Scientist: The target is a DUF1579 domain-containing protein from Microvirga: MKKFLCLAVALGITSSFAAGQVQALATWIGSWDYVLRHDQDGKPQAAFARLRGDNEALLWLTCSRMPVGEDLPEVVSMTAAVSQKSYLGPSAPRGRSTIYWFDDGSPELSYWVYRGRVGRLANSEQVSLFLKKLSGARSLVIELSNYRYETQRSEFQLNAADTKAVAERFRQDCRDIAGRVSADQSLIH

The starting nanobody is: QVQLVESGGGLVQAGGSLKVSCAASGRISDDYSMAWFRQAPGKEREFVSGILLEEITFYADSVKGRFTISRDNTKNTVSLQMDSLKPEDTAVYYCAASSRFAAALGSPEDMDYWGQGTQVTVSS

Co-folded model of the target and the binder:
């Protein structure tokens, strides 16, 4: 009972790839924009998930391989981030106090690193906990502050099934980028 | 609406360097992906380099180590520093932007805005 889907997919996908193109797999999971990018050797390189909130705010989940120096192994950076319209300015390296909460729950405080219009949570344990709470919630509110402590509130509406699917996909893709990528990916041209 | 204008193209000898820049006429928010593509005569337009969130950069393998992309949101510009140029780098270089953050990293079909291009010619 899968004949029609298999034929259409095979013809469309194989004929669409052009030589020299960087491979990226883009899809929507509900309101989430999701991208998995492969390098030109066909290895997973980066995964991005993005959700639009109020007032042009964007919630980002990012996982990417990053070079750290000539001939050194790449490291993997996993982050959660919020971008929005107001200029926040840079924080100290330890970050700036950032308050957020899910649904009607208690406020949470942590340190997010700010640059330009973006606040970023980059500690992998904290990002994993953030993803877990995000998957179980219907809303997120986050307050980012500029260097004068003027706050900007961003609100995100979360579909529980879609957000759970995104978080699961993102964890899997980030594991593929980080843990086993150098050994397992075949040569692809 | 965003309009993109490239500059800095020209003729250069092999082994030389050139910087191309792209100025935007409107505010480019941090959620736009910015990229450089190039097109040699008789070939399809191909990805060269991309930048996201001011810091996350990607390069085609043919230009890694020789080209450096940077973005300056205070001047509303993205630039491509091209070092160790080869005759094979001869092409029209296009600046592109996409509101869909990762589309600029791989496929010309996903770009929302294009510049008109700047010619780079590398003589042997």
């Amino acid at each position: 009972m899968k004949k029609f889907l298999c034929l259409a997919v095979a013809l469309g996908i194989t004929s669409s790839f052009a030589a020299g193109q960087v491979q990226a797999l883009a899809t929507w999971i509900g309101s989430w924009d999701y991208v998995l990018r492969h390098d030109q050797d066909g290895k997973p390189q980066a995964a991005f998930a993005r959700l639009r909130g109020d007032n042009e705010a964007l919630l980002w989940l990012t996982c990417s391989r990053m070079p750290v120096g000539e001939d050194l192994p790449e490291v993997v950076s996993m982050t959660a981030a919020v971008s929005q319209k107001s200029y926040l300015g840079p924080s100290a390296p330890r970050g700036r106090s950032t308050i957020y909460w899910f649904d009607d729950g208690s406020p949470e405080l942590s340190y997010w690193v700010y640059r330009g219009r973006v606040g970023r949570l980059a500690n992998s344990e904290q990002v994993s906990l953030f993803l877990k709470k995000l998957s179980g919630a219907r809303s997120l509110v986050i307050e980012l502050s500029n260097y004068r402590y003027e706050t900007q509130r961003s609100e995100f509406q979360l579909n529980a099934a879609d957000t759970k699917a995104v978080a699961e996909r993102f964890r899997q893709d980030c594991r593929d980028i980080a843990g086993r990528v150098s050994a397992d990916q075949s040569l692809i041209h | 609406q965003v309009q993109l204008v490239e500059s800095g193209g020209g003729l250069v000898q092999a082994g030389g360097s050139l910087k191309v820049s792209c100025a935007a006429s409107g505010r480019i928010s941090d959620d736009y992906s910015m990229a450089w593509f190039r097109q040699a005569p008789g070939k399809e337009r191909e990805f060269v380099s991309g930048i996201l969130l001011e810091e996350i950069t990607f390069y085609a393998d043919s230009v890694k180590g020789r080209f450096t992309i940077s973005r300056d949101n205070t001047k509303n510009t993205v630039s491509l520093q091209m070092d160790s140029l080869k005759p094979e780098d001869t092409a029209v270089y296009y600046c592109a932007a996409s509101s869909r953050f990762a589309a600029a990293l791989g496929s010309p079909e996903d770009m929302d805005y294009w510049g008109q291009g700047t010619q780079v010619t590398v003589s042997s």

Colleague: All structures and outcomes here are likely but unverified predictions, computed rather than measured.

Scientist: Numbering each chain sequentially, what about tryptophan in place of Arg27, a CDR1 residue with no steady target contact?

Colleague: The predicted effect is neutral, so the starting design stays. Tryptophan finds no lasting partner either, although binder Leu105 picks up target Phe48.

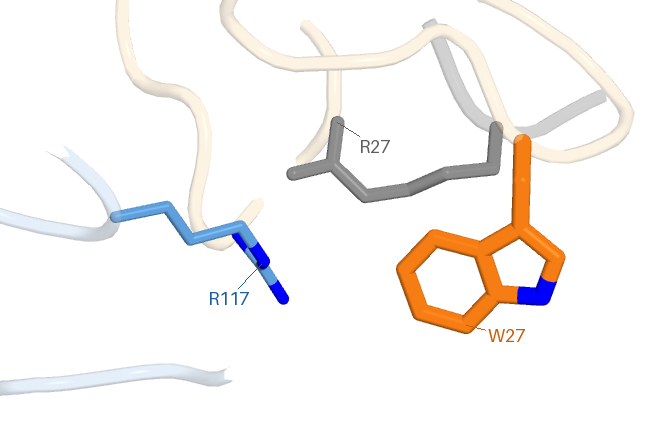
Tryptophan in place of Arg27 near target Arg117, with the old side chain gray, the new one orange and target residues blue. Only one of the repeated predictions is pictured each time, with dashes for its possible hydrogen bonds; only those that persist from model to model count as bonds in the text.

Scientist: And leucine in place of that same Arg27?

Colleague: This candidate scores above the start and becomes the best design so far. Leucine makes no steady contact, so the contacts leave the gain unexplained.

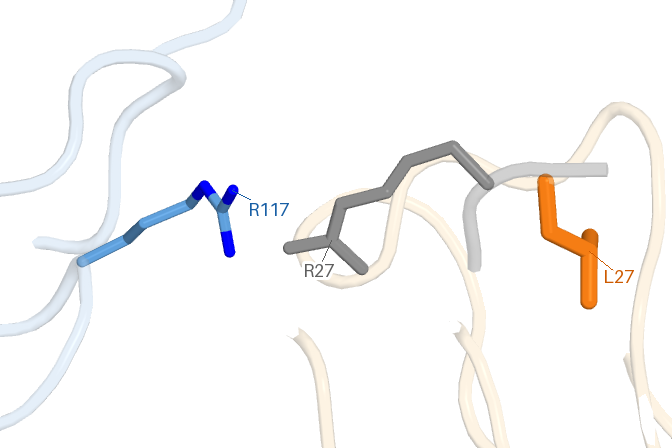
Leucine in place of Arg27, with target Arg117.

Scientist: Take phenylalanine in place of Asp31, valine in place of Ala102 and phenylalanine in place of Leu105. Asp31 pairs with target Arg52 but lies near Glu56. In CDR3, Ala102 grazes target Ala26 and Val35, while Leu105 contacts Val35, Arg37 and Phe48.

Colleague: It underperforms badly in silico and is dropped. No reliable binding arrangement emerges. Lost charge pairing or added bulk could be responsible.

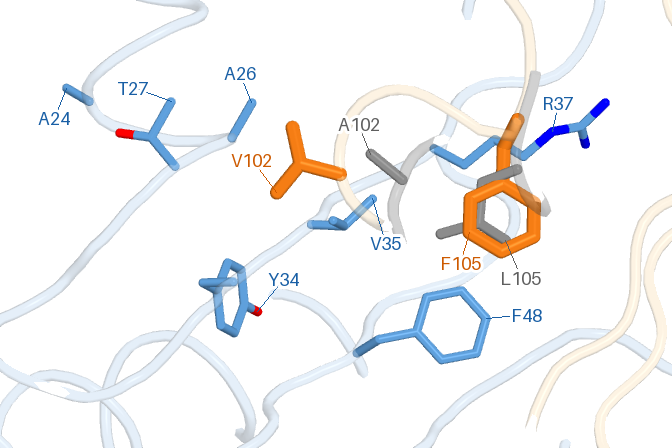
Phenylalanine in place of Leu105 and valine in place of Ala102, near target Ala26, Val35, Arg37 and Phe48.

Scientist: What about arginine in place of Leu27 and aspartate in place of Tyr32? Neither old CDR1 residue has a steady contact.

Colleague: The predicted effect is positive, and both edits carry forward. Asp32 forms a salt bridge with target Arg117, and binder Asp31 gains target Arg50 and Trp60. Only Asp32 now differs from the start, so the benefit probably comes from its negative charge meeting an arginine-rich surface.

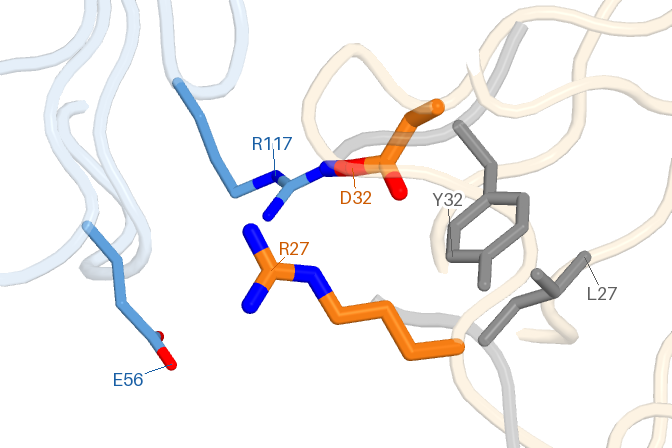
Arginine in place of Leu27 and aspartate in place of Tyr32, with target Glu56 and Arg117.

Scientist: Consider glutamate in place of Asp30, leucine in place of Phe101 and leucine in place of Ala104. On the target, Asp30 pairs with Arg52 and touches Leu58; Phe101 meets Asp33, Val35, Arg50 and Trp60; Ala104 touches Phe48 and hydrogen-bonds through its backbone to Arg37.

Colleague: It is expected to be a much stronger binder and becomes the best design so far. Glu30 forms a salt bridge with target Arg117 and bonds to its backbone. Binder Ser29 and Asp31 join it at Arg117, and Asp31 also bonds to target Ser83. Leu101 adds target Tyr34 and Phe48, while Leu104 keeps alanine's contacts. Salt bridges to target Arg50 and Asp33 disappear. Longer acidic reach and a better hydrophobic fit may outweigh that, but no edit can be credited alone.

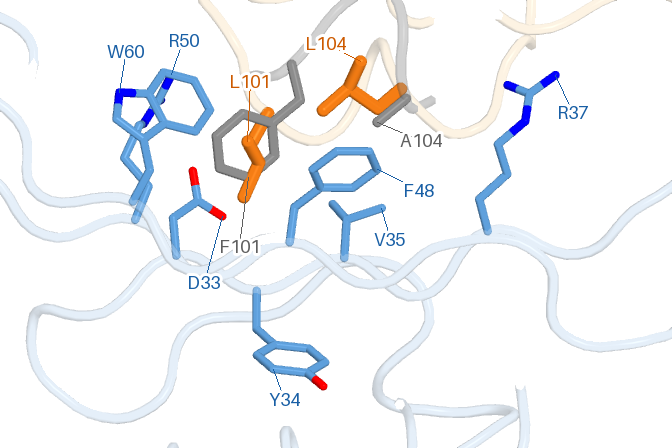
Leucine in place of Phe101 and of Ala104, with target Val35, Arg37, Phe48 and Trp60.

Scientist: Suppose histidine goes in place of Leu101, which lies across those target strands.

Colleague: The predicted effect is strongly negative, so leucine stays. Histidine touches only target Ala26, and binder Ser99 loses its backbone bond to target Arg50. A polar ring probably suits the patch around target Val35, Phe48 and Trp60 poorly.

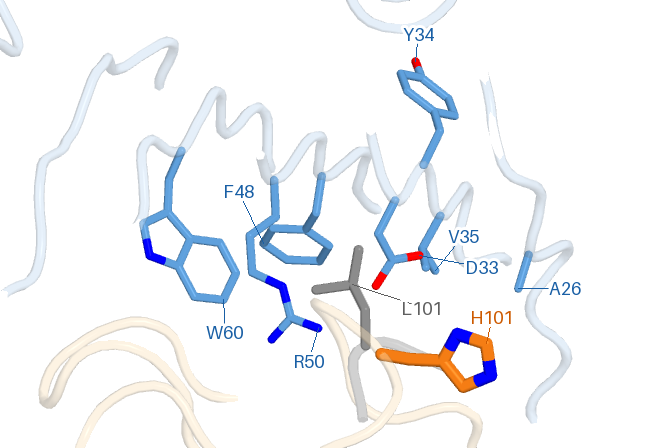
Histidine in place of Leu101, with target Ala26, Val35, Phe48 and Trp60.

Scientist: How about aspartate in place of Glu30, which holds target Arg117, and tyrosine in place of Leu105, now against target Leu25, Ala26 and Val35?

Colleague: That scores far below the best design so far. Asp30 has no steady contact, and Tyr105 meets only target Ala24. The acid may be too short, the ring too bulky, or both.

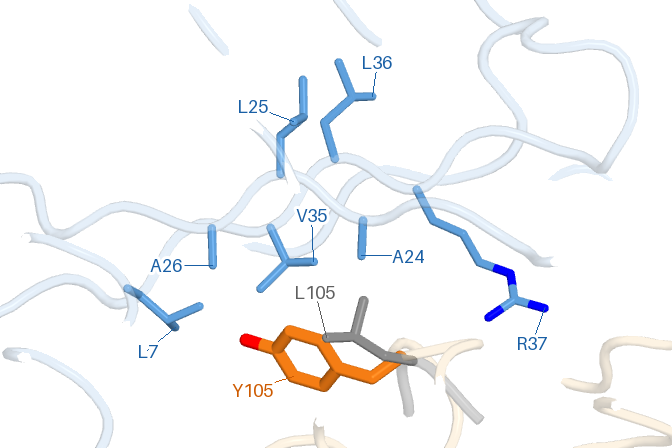
Tyrosine in place of Leu105, with target Ala24, Leu25, Ala26 and Val35.

Scientist: And lysine in place of Glu30, with threonine in place of Glu54, a CDR2 residue resting against target Arg115?

Colleague: A much weaker binder is expected, and the edits are discarded. The nanobody shifts. Lys30 has a backbone bond to target Arg117 but no salt bridge, and Thr54 meets target Trp60 and Val118. Removing two acids and adding a positive charge beside arginines is a plausible cause.

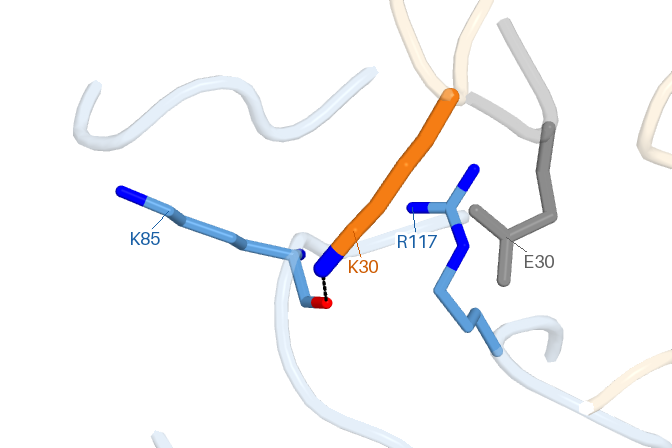
Lysine in place of Glu30, with target Lys85 and Arg117, the old binder laid onto the new pose.

Scientist: Within CDR2, take leucine in place of Glu54, glutamate in place of Ile56 and tyrosine in place of Phe58. Glu54 touches target Arg115, Ile56 touches Phe48 and Thr62, and Phe58 spans Arg37, Gln45, Ala46 and Phe48.

Colleague: This underperforms the best design so far in silico. Leu54 reaches target Trp60, Val118 and Arg120, and Glu56 bonds to target Ser64, but Tyr58 retains only target Arg37. Reduced aromatic packing and lost CDR1 hydrogen bonds may outweigh the additions.

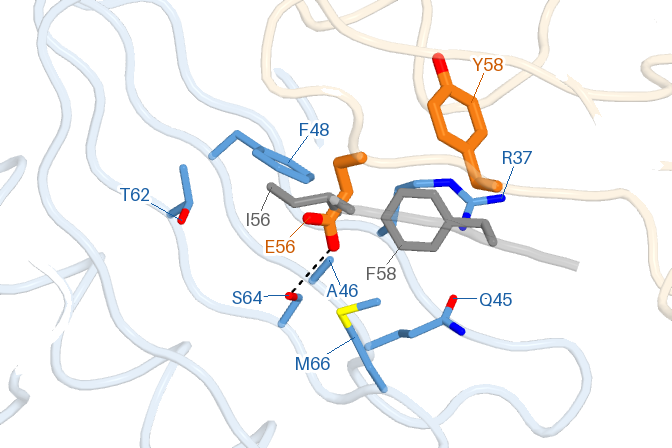
Tyrosine in place of Phe58 and glutamate in place of Ile56, with target Arg37, Phe48 and Ser64.

Scientist: What of glutamate in place of Phe58, glycine in place of Ser99 and isoleucine in place of Leu104? Phe58 and Leu104 both touch target Phe48, and the backbones of Ser99 and Leu104 bond to target Arg50 and Arg37, respectively.

Colleague: The predicted effect is sharply negative, and none is kept. The complex is too uncertain to assign contacts. Losing the ring or loosening CDR3 with glycine might explain it.

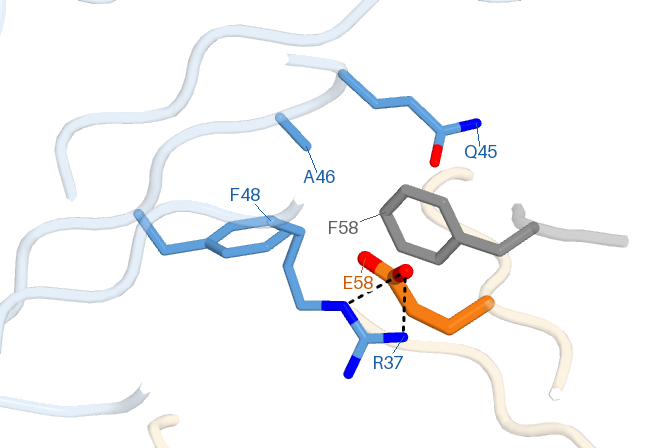
Glutamate in place of Phe58, with target Arg37, Gln45, Ala46 and Phe48.

Scientist: Consider methionine in place of Leu52, serine in place of Phe58 and tyrosine in place of Leu105. Leu52 sits against target Phe48 and Trp60, Phe58 against Phe48 and its neighbors, and Leu105 against Leu25, Ala26 and Val35.

Colleague: It scores far below the best design so far. No dependable placement appears, perhaps because several hydrophobic contacts are disturbed together.

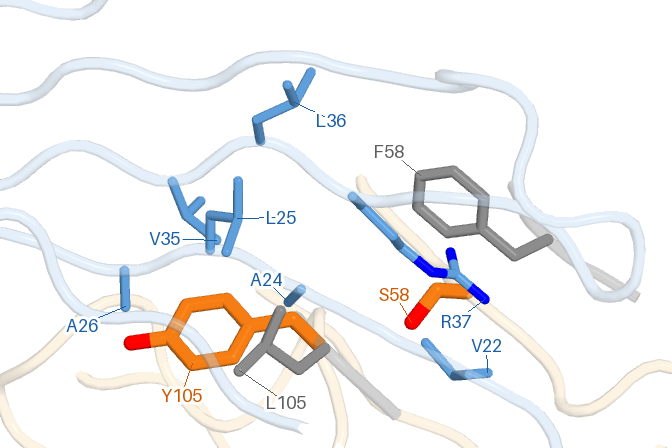
Tyrosine in place of Leu105 and serine in place of Phe58, with target Leu25, Val35 and Arg37.

Scientist: What about asparagine in place of Ser29 and threonine in place of Ser99? They hydrogen-bond to target Arg117 and Arg50, respectively.

Colleague: It scores about level, so both serines stay. Asn29 touches target Arg117 without the bond, and binder Glu55 loses its salt bridge to target Arg115. Thr99 keeps its bond, probably because that uses the backbone.

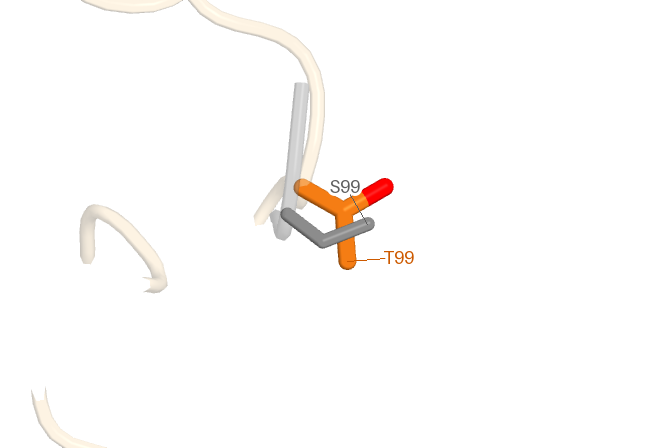
Threonine in place of Ser99, with no target residue close enough to draw.

Scientist: Take isoleucine in place of Ser29, serine in place of Leu53 and valine in place of Ile56. Ser29 bonds to target Arg117; Leu53 touches target Trp60 and Val118, with a backbone bond to Arg120; Ile56 touches target Phe48 and Thr62.

Colleague: This is expected to be a far weaker binder and is set aside. Ile29 and Ser53 lack steady contacts, and Val56 keeps only target Phe48. Smaller CDR2 side chains probably cover less hydrophobic surface, and isoleucine cannot replace serine's hydroxyl.

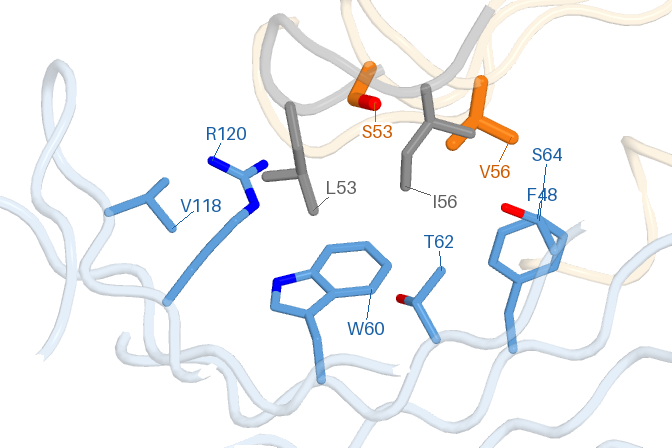
Valine in place of Ile56 and serine in place of Leu53, with target Phe48, Trp60, Thr62 and Val118.

Scientist: And tyrosine alone in place of Leu53, beside target Trp60 and Val118?

Colleague: In silico it underperforms by a wide margin, so leucine remains. Tyrosine hydrogen-bonds to target Trp60 and Ser83 but gives up Val118 and Arg120, and binder Asp31 loses its salt bridge to target Arg117. The larger ring seems to fit poorly despite its new bonds.

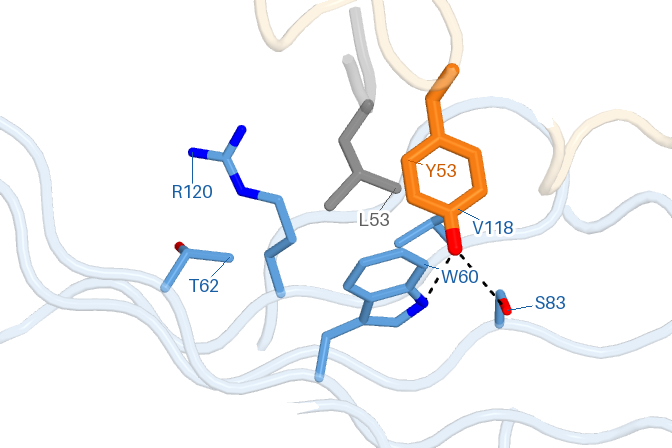
Tyrosine in place of Leu53, with target Trp60, Ser83, Val118 and Arg120.

Scientist: How about proline in place of Ser29, isoleucine in place of Leu53 and isoleucine in place of Leu101? Ser29 bonds to target Arg117, and both leucines contact target Trp60.

Colleague: The predicted effect is strongly negative, and the edits are dropped. The binder moves, Pro29 loses contact and Ile53 only brushes its partners. Ile101 keeps most of leucine's contacts, except target Tyr34. Proline's rigidity or isoleucine's branching near the backbone may spoil the fit.

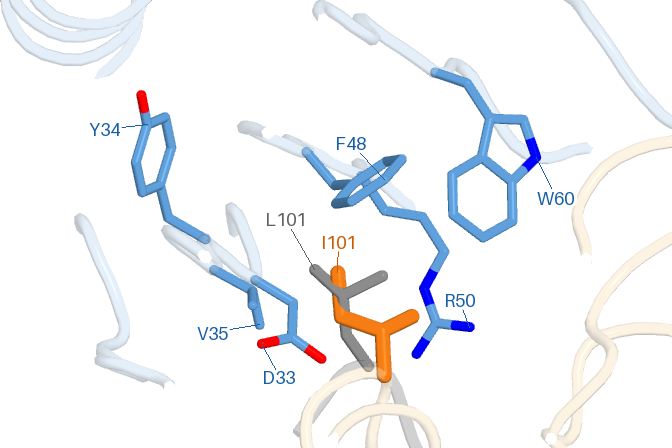
Isoleucine in place of Leu101, with target Tyr34, Val35, Phe48 and Trp60.

Scientist: Consider tyrosine in place of Glu30, paired with target Arg117, and proline in place of Ile56, against target Phe48 and Thr62.

Colleague: A weaker binder is expected. Tyr30 spreads over target Leu58, Ser83, Gln84, Lys85 and Arg117, making new hydrogen bonds, while Pro56 keeps only target Phe48. Binder Asp31 switches to target Arg50 and Arg52. The new contacts apparently cannot offset losing the Arg117 salt bridges and some CDR2 packing.

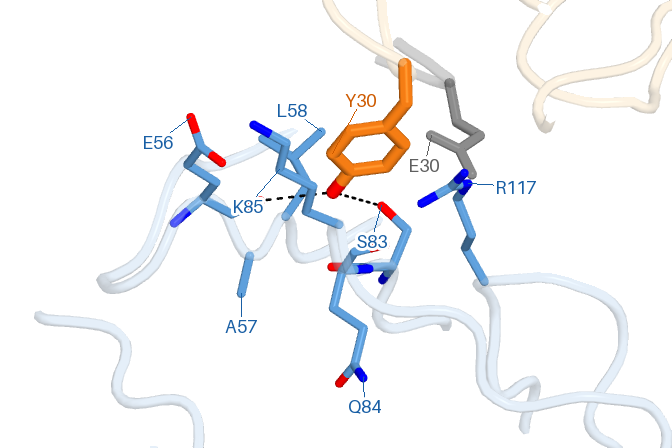
Tyrosine in place of Glu30, with target Ser83, Gln84, Lys85 and Arg117, the old binder laid onto the new pose.

Scientist: Which design is best overall?

Colleague: The one with Glu30, Asp32, Leu101 and Leu104, which scores far above the start and has a confidently predicted interface, though Asp32 no longer shows a steady contact: QVQLVESGGGLVQAGGSLKVSCAASGRISEDDSMAWFRQAPGKEREFVSGILLEEITFYADSVKGRFTISRDNTKNTVSLQMDSLKPEDTAVYYCAASSRLAALLGSPEDMDYWGQGTQVTVSS

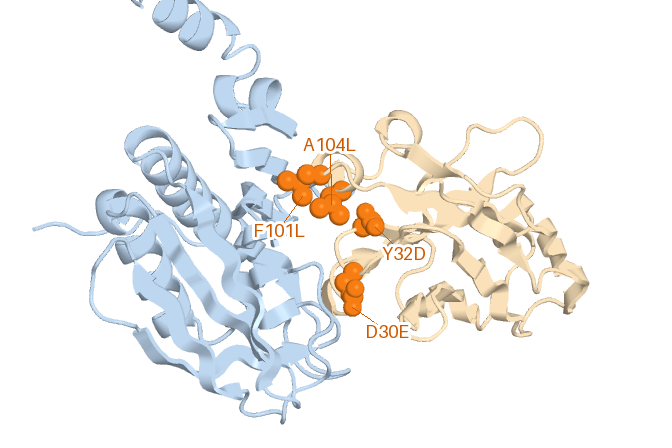
The final complex, target pale blue and binder pale orange, with side chains that differ from the start as orange spheres.

Scientist: What does this target want from a binder?

Colleague: The predictions favor acids facing its arginines: binder Glu30 and Asp31, helped by Ser29, at target Arg117, and binder Glu54 and Glu55 around target Arg115 and Arg120. They also favor hydrophobic cover of target Val35, Phe48 and Trp60, supplied by leucines at binder positions 52, 53, 101, 104 and 105, plus Ile56 and Phe58. Binder backbone bonds reach target Arg37, Arg50 and Arg120.

The clearest things to avoid are histidine at binder position 101 and tyrosine at 53. Evidence from combined edits also discourages replacing Glu30 or Phe58, shrinking Leu53 or Ile56, and putting an aromatic ring at 105. Extra hydrogen bonds do not appear to compensate for disturbing that charge pairing and hydrophobic fit.